A crowd of arginines is an awkward thing to bind. Each carries a positive charge at the end of a long, flexible chain, and each is well served by water until a partner offers something better. The target here, a DNA-binding transcriptional regulator of the MarR family from Rhizobium, presents such a crowd along its helices: R33, R36, R41, R83 and R87. Among them lie small polar residues (T37, S40, S50) and a few less polar places, chiefly L44, Y49 and the bare backbone at G47. A binder has to answer the charge and cover the greasy spots with the same small surface.

The structures and the binding outcomes described here all come from computation; none has been measured in a laboratory.

The target sequence: MSKKKGEKKEKAGRKKAPGGAHDLAPALAGAARSMRTVHSRNLLEAGLYSGQDGVILELAEGEALTPGELAHRLGVKAPTMTRTIGRMEAQGFVQRKPDGGDGRQVKVHLTPLGLHSLEKINLATAATNSKALEDFSDKEIRTLLKLLKALNRNLIGEAQSEDEEEVVTD

The binder is a 66-residue miniprotein whose first and second helices both face the site. The starting sequence: SSLTPPQKPLAAEIMAIYERQEDLKDKIEALGAAGGDSEEIAKLEKKLDEEDKEYDKLIAEYMAML

The two are predicted to dock like this:
């Protein structure tokens, strides 16, 4: 099969020739984009849609946010966020509450229904992960996650024991 | 089994728009990071706004069928 132990299956990572460091950025961006697309499909099948999940996840962190703050955190234009929030409020997932007596600024709060939708979002994420990891062995999955975690720590610049992750031996 | 036969073509259209939205967002981000032409970015943002409106329209149809 593969000549080198630890090489990823080509259908999982699409590595052609021995790649250098210059292949990393496009490979990560492409994989992340593909995962977002599959995730959006899985959301749609669960009766949700892309953009809605991001709002729910941000608000689930416990703080009410203005539409402007949500737009900024989610990287979308303010008019798009306002439309999304309006539809979500009509669906009962969020509630806009005036901030202060004037009512010029409103904050978006997650309703119990919106909070309940986290389960559907998590199931959509699980389905996306399952698809992405199809044909991977358990060891391959753990190695991938370990390497991604190490990569992210390098990029963030944290100076601590990067290898403190639990290693599960078979 | 969450999609009925009428929902399947609509879901496919929604995903096609989603893919175009993602293409536009990627181009805008790449141009912005490279210090790219602000006129080209504005054209792409206008196209993205148009796709967002169509996406919203089809989502409304899709949710009405649920």
């Amino acid at each position: 099969m593969s000549k080198k132990k630890g090489e990823k299956k080509e259908k999982a990572g699409r590595k052609k020739a021995p790649g250098g460091a210059h292949d990393l950025a496009p490979a990560l961006a492409g994989a992340a984009r593909s995962m977002r697309t599959v995730h959006s499909r899985n959301l749609l099948e669960a009766g949700l849609y892309s953009g809605q999940d991001g709002v729910i996840l941000e608000l689930a962190e416990g703080e009410a946010l203005t539409p402007g703050e949500l737009a900024h955190r989610l990287g979308v234009k303010a008019p798009t966020m306002t439309r999304t929030i309006g539809r979500m409020e009509a669906q009962g997932f969020v509630q806009r509450k005036p901030d202060g007596g004037d009512g010029r600024q409103v904050k978006v709060h997650l309703t119990p229904l919106g909070l309940h939708s986290l389960e559907k979002i998590n199931l959509a994420t699980a389905a996306t992960n399952s698809k992405a990891l199809e044909d991977f062995s358990d060891k391959e999955i753990r190695t991938l996650l370990k390497l991604l975690k190490a990569l992210n720590r390098n990029l963030i610049g944290e100076a601590q024991s990067e290898d403190e992750e639990e290693v599960v031996t078979d | 089994s969450s999609l009925t036969p009428p929902q399947k073509p609509l879901a496919a259209e929604i995903m096609a728009i989603y893919e175009r939205q993602e293409d536009l967002k990627d181009k805008i981000e790449a141009l912005g990071a490279a210090g790219g032409d602000s006129e080209e970015i504005a054209k792409l943002e206008k196209k993205l706004d148009e796709e967002d409106k169509e996406y919203d329209k089809l989502i409304a149809e899709y949710m009405a069928m649920l």

In the starting model, the binder's helix 1 sets I14, M15 and Y18 against L44, T37, S40 and their neighbors, while E22, D23 and D26 form salt bridges with R33 and R36. Helix 2 brings D56 to R83, and I59 and M63 to Y49. L3 and L66, in the loops at either end, touch E45 and G47. Each candidate below changes the working design, meaning the best one so far.

The first candidate carries M15→A and E19→R, and it is predicted to bind far worse. Both residues are on helix 1. In the starting design, M15 packs against the target's T37, S40, R41 and L44, while E19 packs on T37 and hydrogen-bonds to R33 through its backbone. The model finds no trustworthy placement for the changed binder, so its new contacts are unknown. A likely reason is that alanine is too short to fill methionine's place and that a new arginine adds positive charge beside R33, though the two effects can't be separated. The starting design remains the working design.

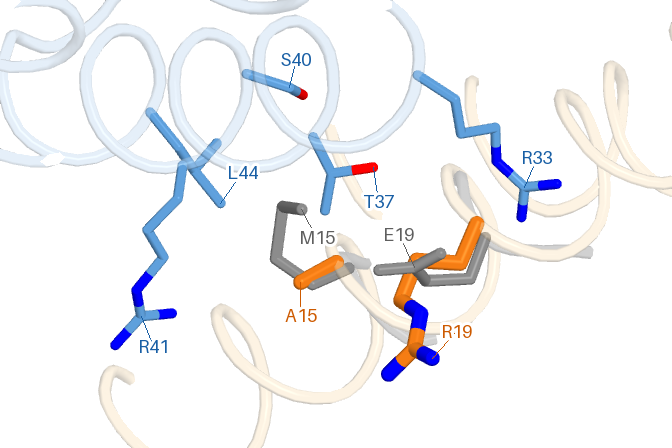
The changes M15→A and E19→R, with the old side chains in gray, the new ones in orange and the target's R33, T37, S40, R41 and L44 in blue; the candidate is laid onto the earlier design's pose. In every panel, a dashed line is a polar contact in that particular model; the description keeps to bonds found in a majority of the models.

The next candidate makes one change, I14→W. Predicted binding is far weaker. I14 sits on helix 1 and packs on the target's L44, a modest nonpolar contact. Tryptophan is nonpolar too, but much larger, and the model can't place the candidate with confidence. The probable trouble is bulk: the space that suits isoleucine may not admit a double ring. The working design is unchanged.

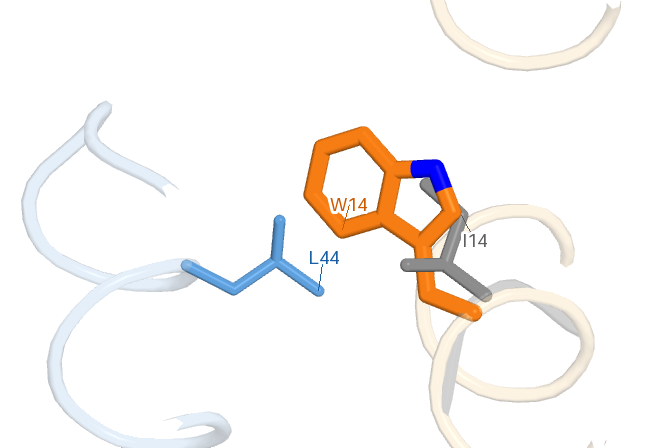
The change I14→W near the target's L44, with the candidate laid onto the earlier design's pose.

Another candidate combines Y18→F on helix 1 with I59→M and M63→L on helix 2. It is predicted to bind better, and becomes the working design. Y18 had hydrogen-bonded through its side chain to the backbone of the target's R36 while packing on R36, T37, S40 and S50. F18 gives up the hydrogen bond and keeps all four packing contacts. M59 reaches L44 as well as Y49, and L63 adds G47 to Y49. Elsewhere, the binder's E19 gains a hydrogen bond to T37 and its Y55 packs on Y49. The wider nonpolar contact on helix 2 may outweigh the lost hydrogen bond, but the three changes came together and none can claim the gain alone.

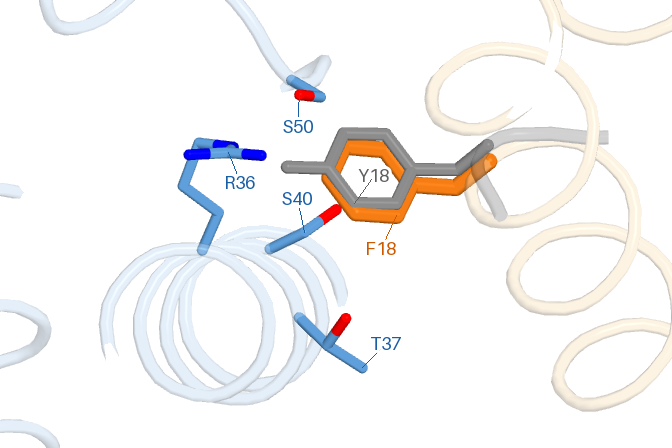
The change Y18→F beside the target's R36, T37, S40 and S50.

With I14→L, M15→L and F18→Y, all on helix 1, the next candidate is expected to be hurt badly: its predicted binding is far weaker. L14 still packs on the target's L44. L15 keeps S40, R41 and L44 but loses the T37 contact that M15 had. Y18, restored, also loses T37, and its earlier hydrogen bond to the backbone of R36 does not return. Leucine and methionine are both nonpolar, so a difference in shape may matter here, yet these small losses don't fully explain so large a drop. The working design keeps I14, M15 and F18.

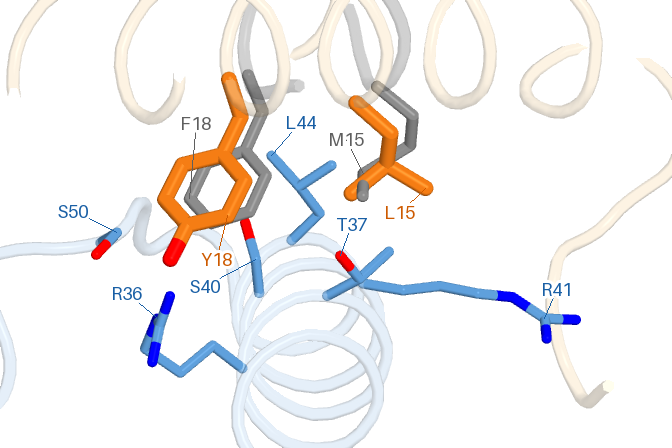
The changes F18→Y and M15→L, with the target's R36, T37, S40, R41, L44 and S50.

M15→R is joined in the following candidate by D52→S and D56→E on helix 2. It is predicted to bind far more weakly. In the working design, the binder's D52 forms salt bridges with R83 and R87, and D56 forms one with R87 while hydrogen-bonding to Y49. No reliable pose emerges for the candidate. An arginine at 15 would put positive charge near the target's R41, and serine at 52 removes a negative charge that had faced two arginines; both plausibly hurt. E56 keeps its charge, so its share is harder to judge. The working design stands.

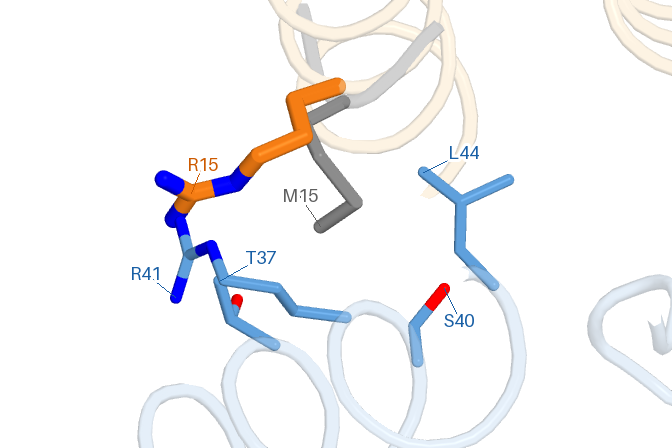
The change M15→R, laid onto the earlier design's pose, with the target's T37, S40, R41 and L44.

In the next candidate only the binder's last residue differs: L66→F. It is predicted to bind more tightly and becomes the working design. L66 lies in the loop after helix 2 and had only a glancing contact with the target's G47. F66 packs firmly on it. The larger aromatic ring probably covers more of this exposed patch, where glycine has no side chain of its own to offer. Since nothing else changed, the predicted gain belongs to this position.

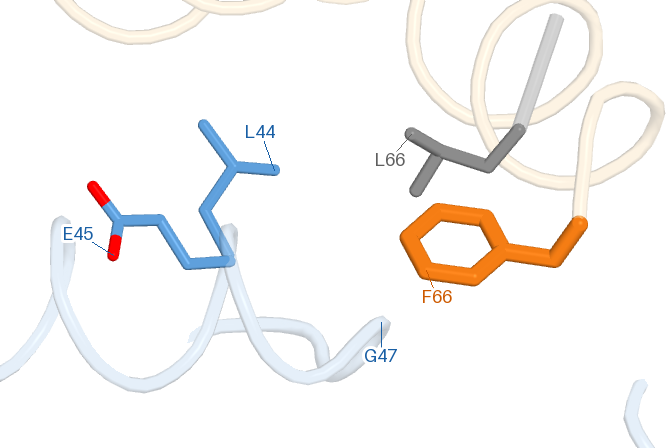
The change L66→F, with the target's L44, E45 and G47.

M15→Q and L63→Y come next, one on each helix, and predicted binding is weaker. Q15 gains hydrogen bonds to S40 and to the backbone of T37 and R41, but it no longer packs on the target's L44. Y63 holds on to Q91 and loses G47 and Y49. The binder's E19 also trades its salt bridge with R33 for one with R41. New hydrogen bonds replace ones that water already supplied, so they may not repay the lost nonpolar contact. The pair can't be divided further, and the working design stays.

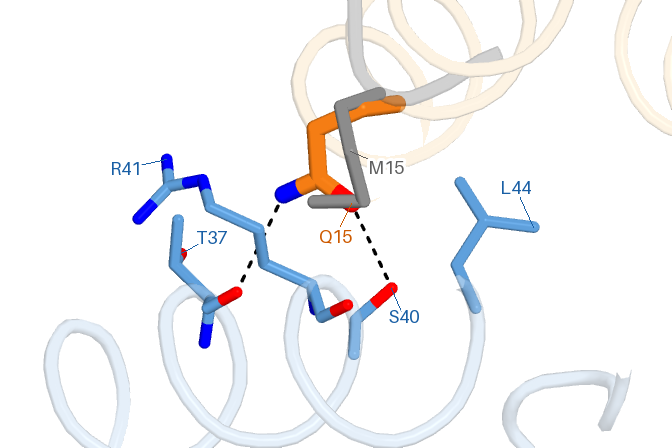
The change M15→Q among the target's T37, S40, R41 and L44.

The next candidate has three changes on helix 1: A11→I, I14→V and D23→Q. It is expected to bind far worse. I11 now packs on the target's L44, which A11 had only grazed, and V14 still packs there. D23, however, had a salt bridge with R33, and Q23 hardly touches that residue. The binder's E19 loses its own salt bridge with R33, E22 stops packing on it, and F18 loses T37. The likeliest cost is the weakened hold on R33, since neutral glutamine can't pair with its charge, but the changes are not tested apart. The working design is kept.

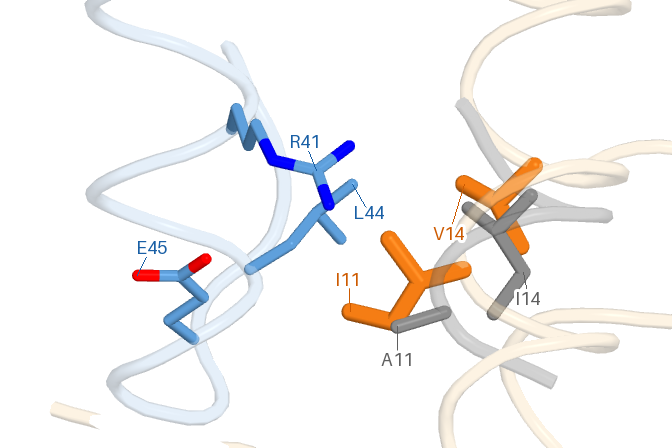
The changes A11→I and I14→V, with the target's R41, L44 and E45.

I14→T then appears by itself, and the candidate is predicted to bind worse, though less drastically than the one with tryptophan here. T14 still packs on the target's L44, as I14 did. The contact survives while its character changes: threonine puts a polar hydroxyl where isoleucine had only hydrocarbon, probably a poorer match for leucine. The working design retains I14.

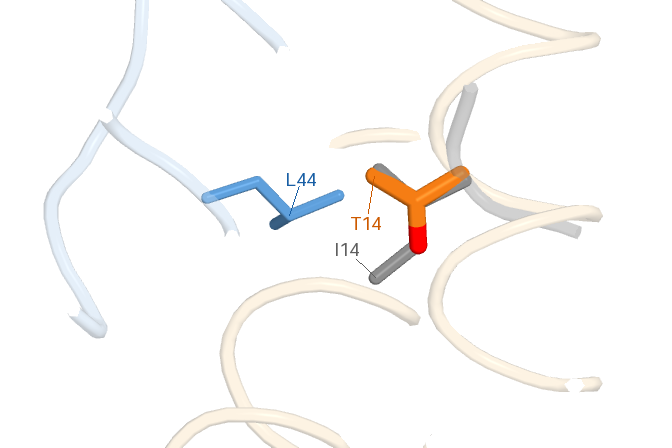
The change I14→T against the target's L44.

L3→F in the first loop, with E22→Q and D26→S on helix 1, makes up the next candidate. Its predicted binding is weaker. F3 packs on the target's L44 as well as E45, so this end of the binder touches more than before. Q22 keeps a hydrogen bond to R36 but loses the salt bridge and its packing on R33. S26 has no lasting contact, where D26 had a salt bridge with R33. The added ring seems not to compensate for two lost negative charges facing arginines. The working design carries on.

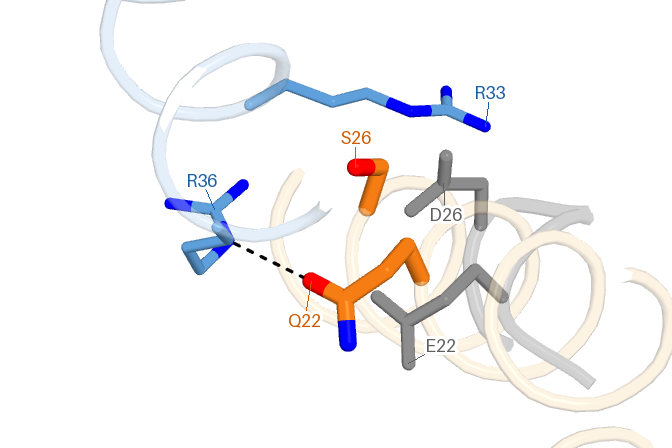
The changes E22→Q and D26→S, with the target's R33 and R36.

The candidate with D56→L, Y62→N and F66→A alters the far half of helix 2 and the loop beyond it. It is predicted to bind far worse. L56 packs on the target's R87 but can't form the salt bridge that D56 had. Y62 had packed on L44 and hydrogen-bonded through its side chain to that residue's backbone; N62 does neither. A66 loses G47. The whole pose shifts, and the binder's L63 leaves Y49. Shorter side chains at 62 and 66 probably can't span the gap, though the shift blurs each change's part. The working design is unaltered.

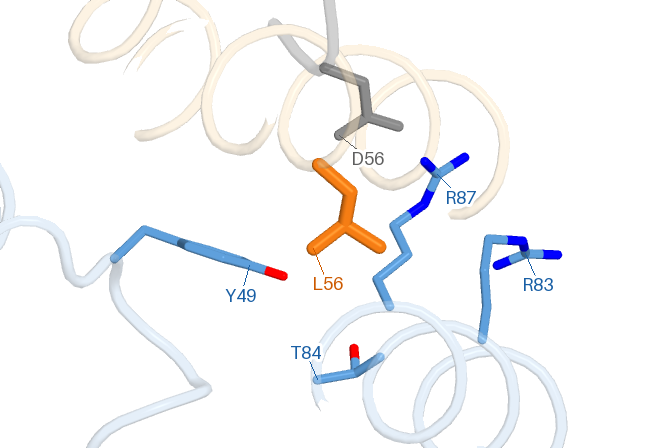
The change D56→L, with the target's Y49, R83, T84 and R87.

M15→Y, E22→R and D26→I, all on helix 1, define the next candidate, which is also predicted to bind far more weakly. M15 had packed on the target's S40, R41 and L44, E22 had paired with R36, and D26 with R33. The model offers no dependable pose to show what replaces them. Arginine at 22 turns an attraction to R36 into a probable repulsion, and isoleucine at 26 has no charge to offer R33. Tyrosine's own effect stays hidden. The working design remains.

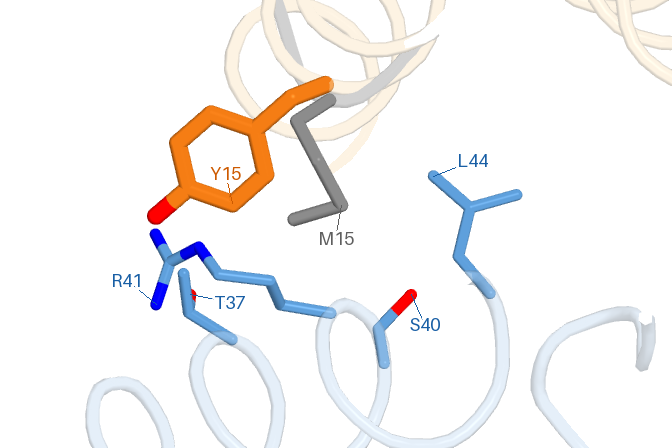
The change M15→Y, laid onto the earlier design's pose, with the target's T37, S40, R41 and L44.

Y55→M and L63→K fall on helix 2, and together they are expected to hurt: predicted binding is weaker. M55 packs on the target's Y49 but gives up R87, which Y55 also touched. L63 had packed on G47, Y49 and Q91; K63 only brushes G47, Q91 and F93. The binder's D49 gains a salt bridge with R83, evidently not enough to compensate. Lysine's charge is probably a poor substitute for leucine in a nonpolar contact. The working design keeps both original residues.

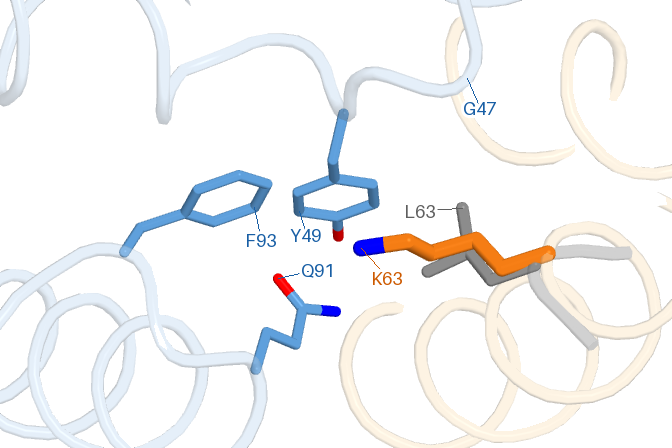
The change L63→K, with the target's G47, Y49, Q91 and F93.

The following candidate pairs A12→D on helix 1 with M59→L on helix 2. It is predicted to bind better, and is carried forward as the working design. A12 had no steady contact; D12 forms a salt bridge with the target's R41. L59 keeps Y49, gains R87 and lets go of L44. The binder's D56 adds a salt bridge with R83, while Y55 loses Y49 and L63 loses G47. The new negative charge beside an arginine is a natural explanation, but M59→L may contribute as well.

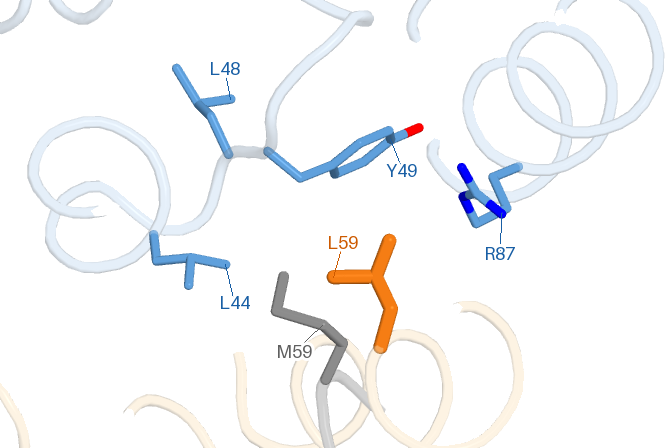
The change M59→L, with the target's L44, L48, Y49 and R87.

L3→S and Y55→F give a candidate that is predicted to bind far worse. L3, in the loop before helix 1, packs on the target's E45, and S3 reaches nothing steadily. F55 packs on Y49, which Y55 had only skimmed along with S50. The shorter, polar serine probably costs something, but one lost contact hardly accounts for a drop this large, and the contacts offer no fuller answer. The working design stays as it was.

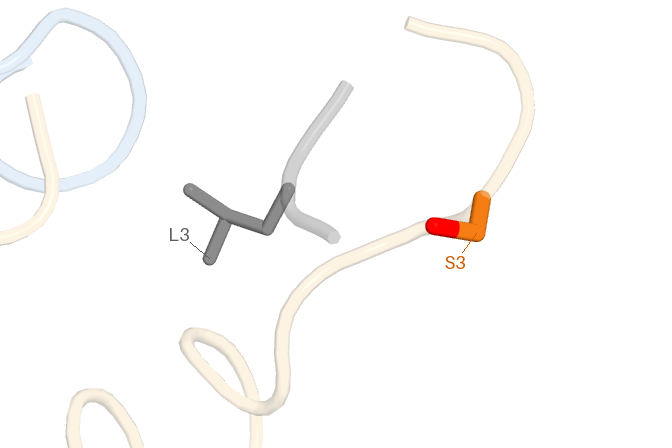
The change L3→S, with the old binder laid onto the new pose and no target residue close enough to be drawn.

With A11→V alone on helix 1, predicted binding is about the same. A11 had lightly touched the target's R41 and L44, and V11 packs on both. The extra contact brings no clear predicted benefit, perhaps because so small a nonpolar addition gains little beside a charged arginine. The working design is therefore retained, with A11 in place.

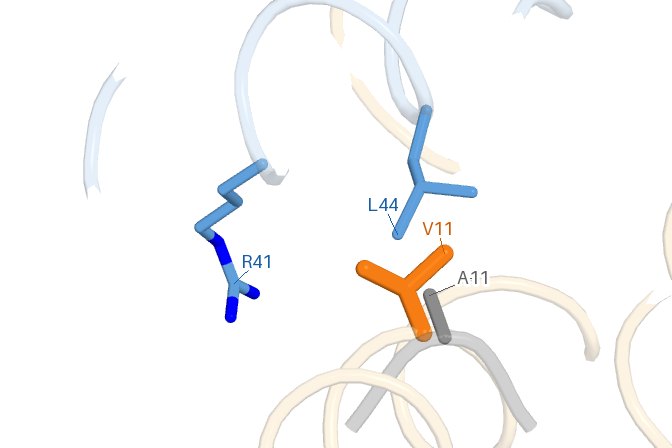
The change A11→V, with the target's R41 and L44.

The overall best is thus the design that gained D12 and L59. It differs from the start by A12→D, Y18→F, I59→L, M63→L and L66→F, and it is predicted to bind far better than the start, with a confidently modelled interface. Its sequence: SSLTPPQKPLADEIMAIFERQEDLKDKIEALGAAGGDSEEIAKLEKKLDEEDKEYDKLLAEYLAMF

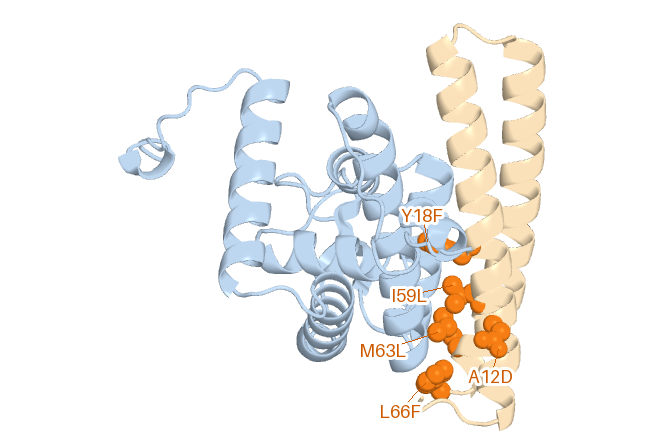
The whole final complex, with the target in pale blue, the binder in pale orange and the side chains that differ from the start as orange spheres.

What the predictions favor for this target is a binder that meets arginines with acids and saves its nonpolar side chains for the places between them. E22, D23 and D26 on helix 1 face R33 and R36, D12 faces R41, and D52 and D56 on helix 2 face R83 and R87. Candidates that neutralize or reverse these charges all fare worse, though always with other changes alongside.

Between the acids, position 14 wants a mid-sized, purely nonpolar side chain: tryptophan and threonine, each tested alone, are both predicted to hurt. Position 15 favors methionine; alanine, leucine, arginine, glutamine and tyrosine all appear in weaker candidates, but never by themselves. Phenylalanine at 18 and leucine at 59 and 63 suit the model, again on evidence from combinations. Y62 is best left to hold L44, and L3 to cover E45, with similar caution. The clearest gain is phenylalanine at 66, which covers G47 and was tested alone.

The things to avoid are positive charge facing the arginines, polar groups where L44 or Y49 needs a nonpolar partner, and bulk at position 14. Contact for its own sake is no guide either: valine at 11 touches more of the target and is predicted to gain nothing clear.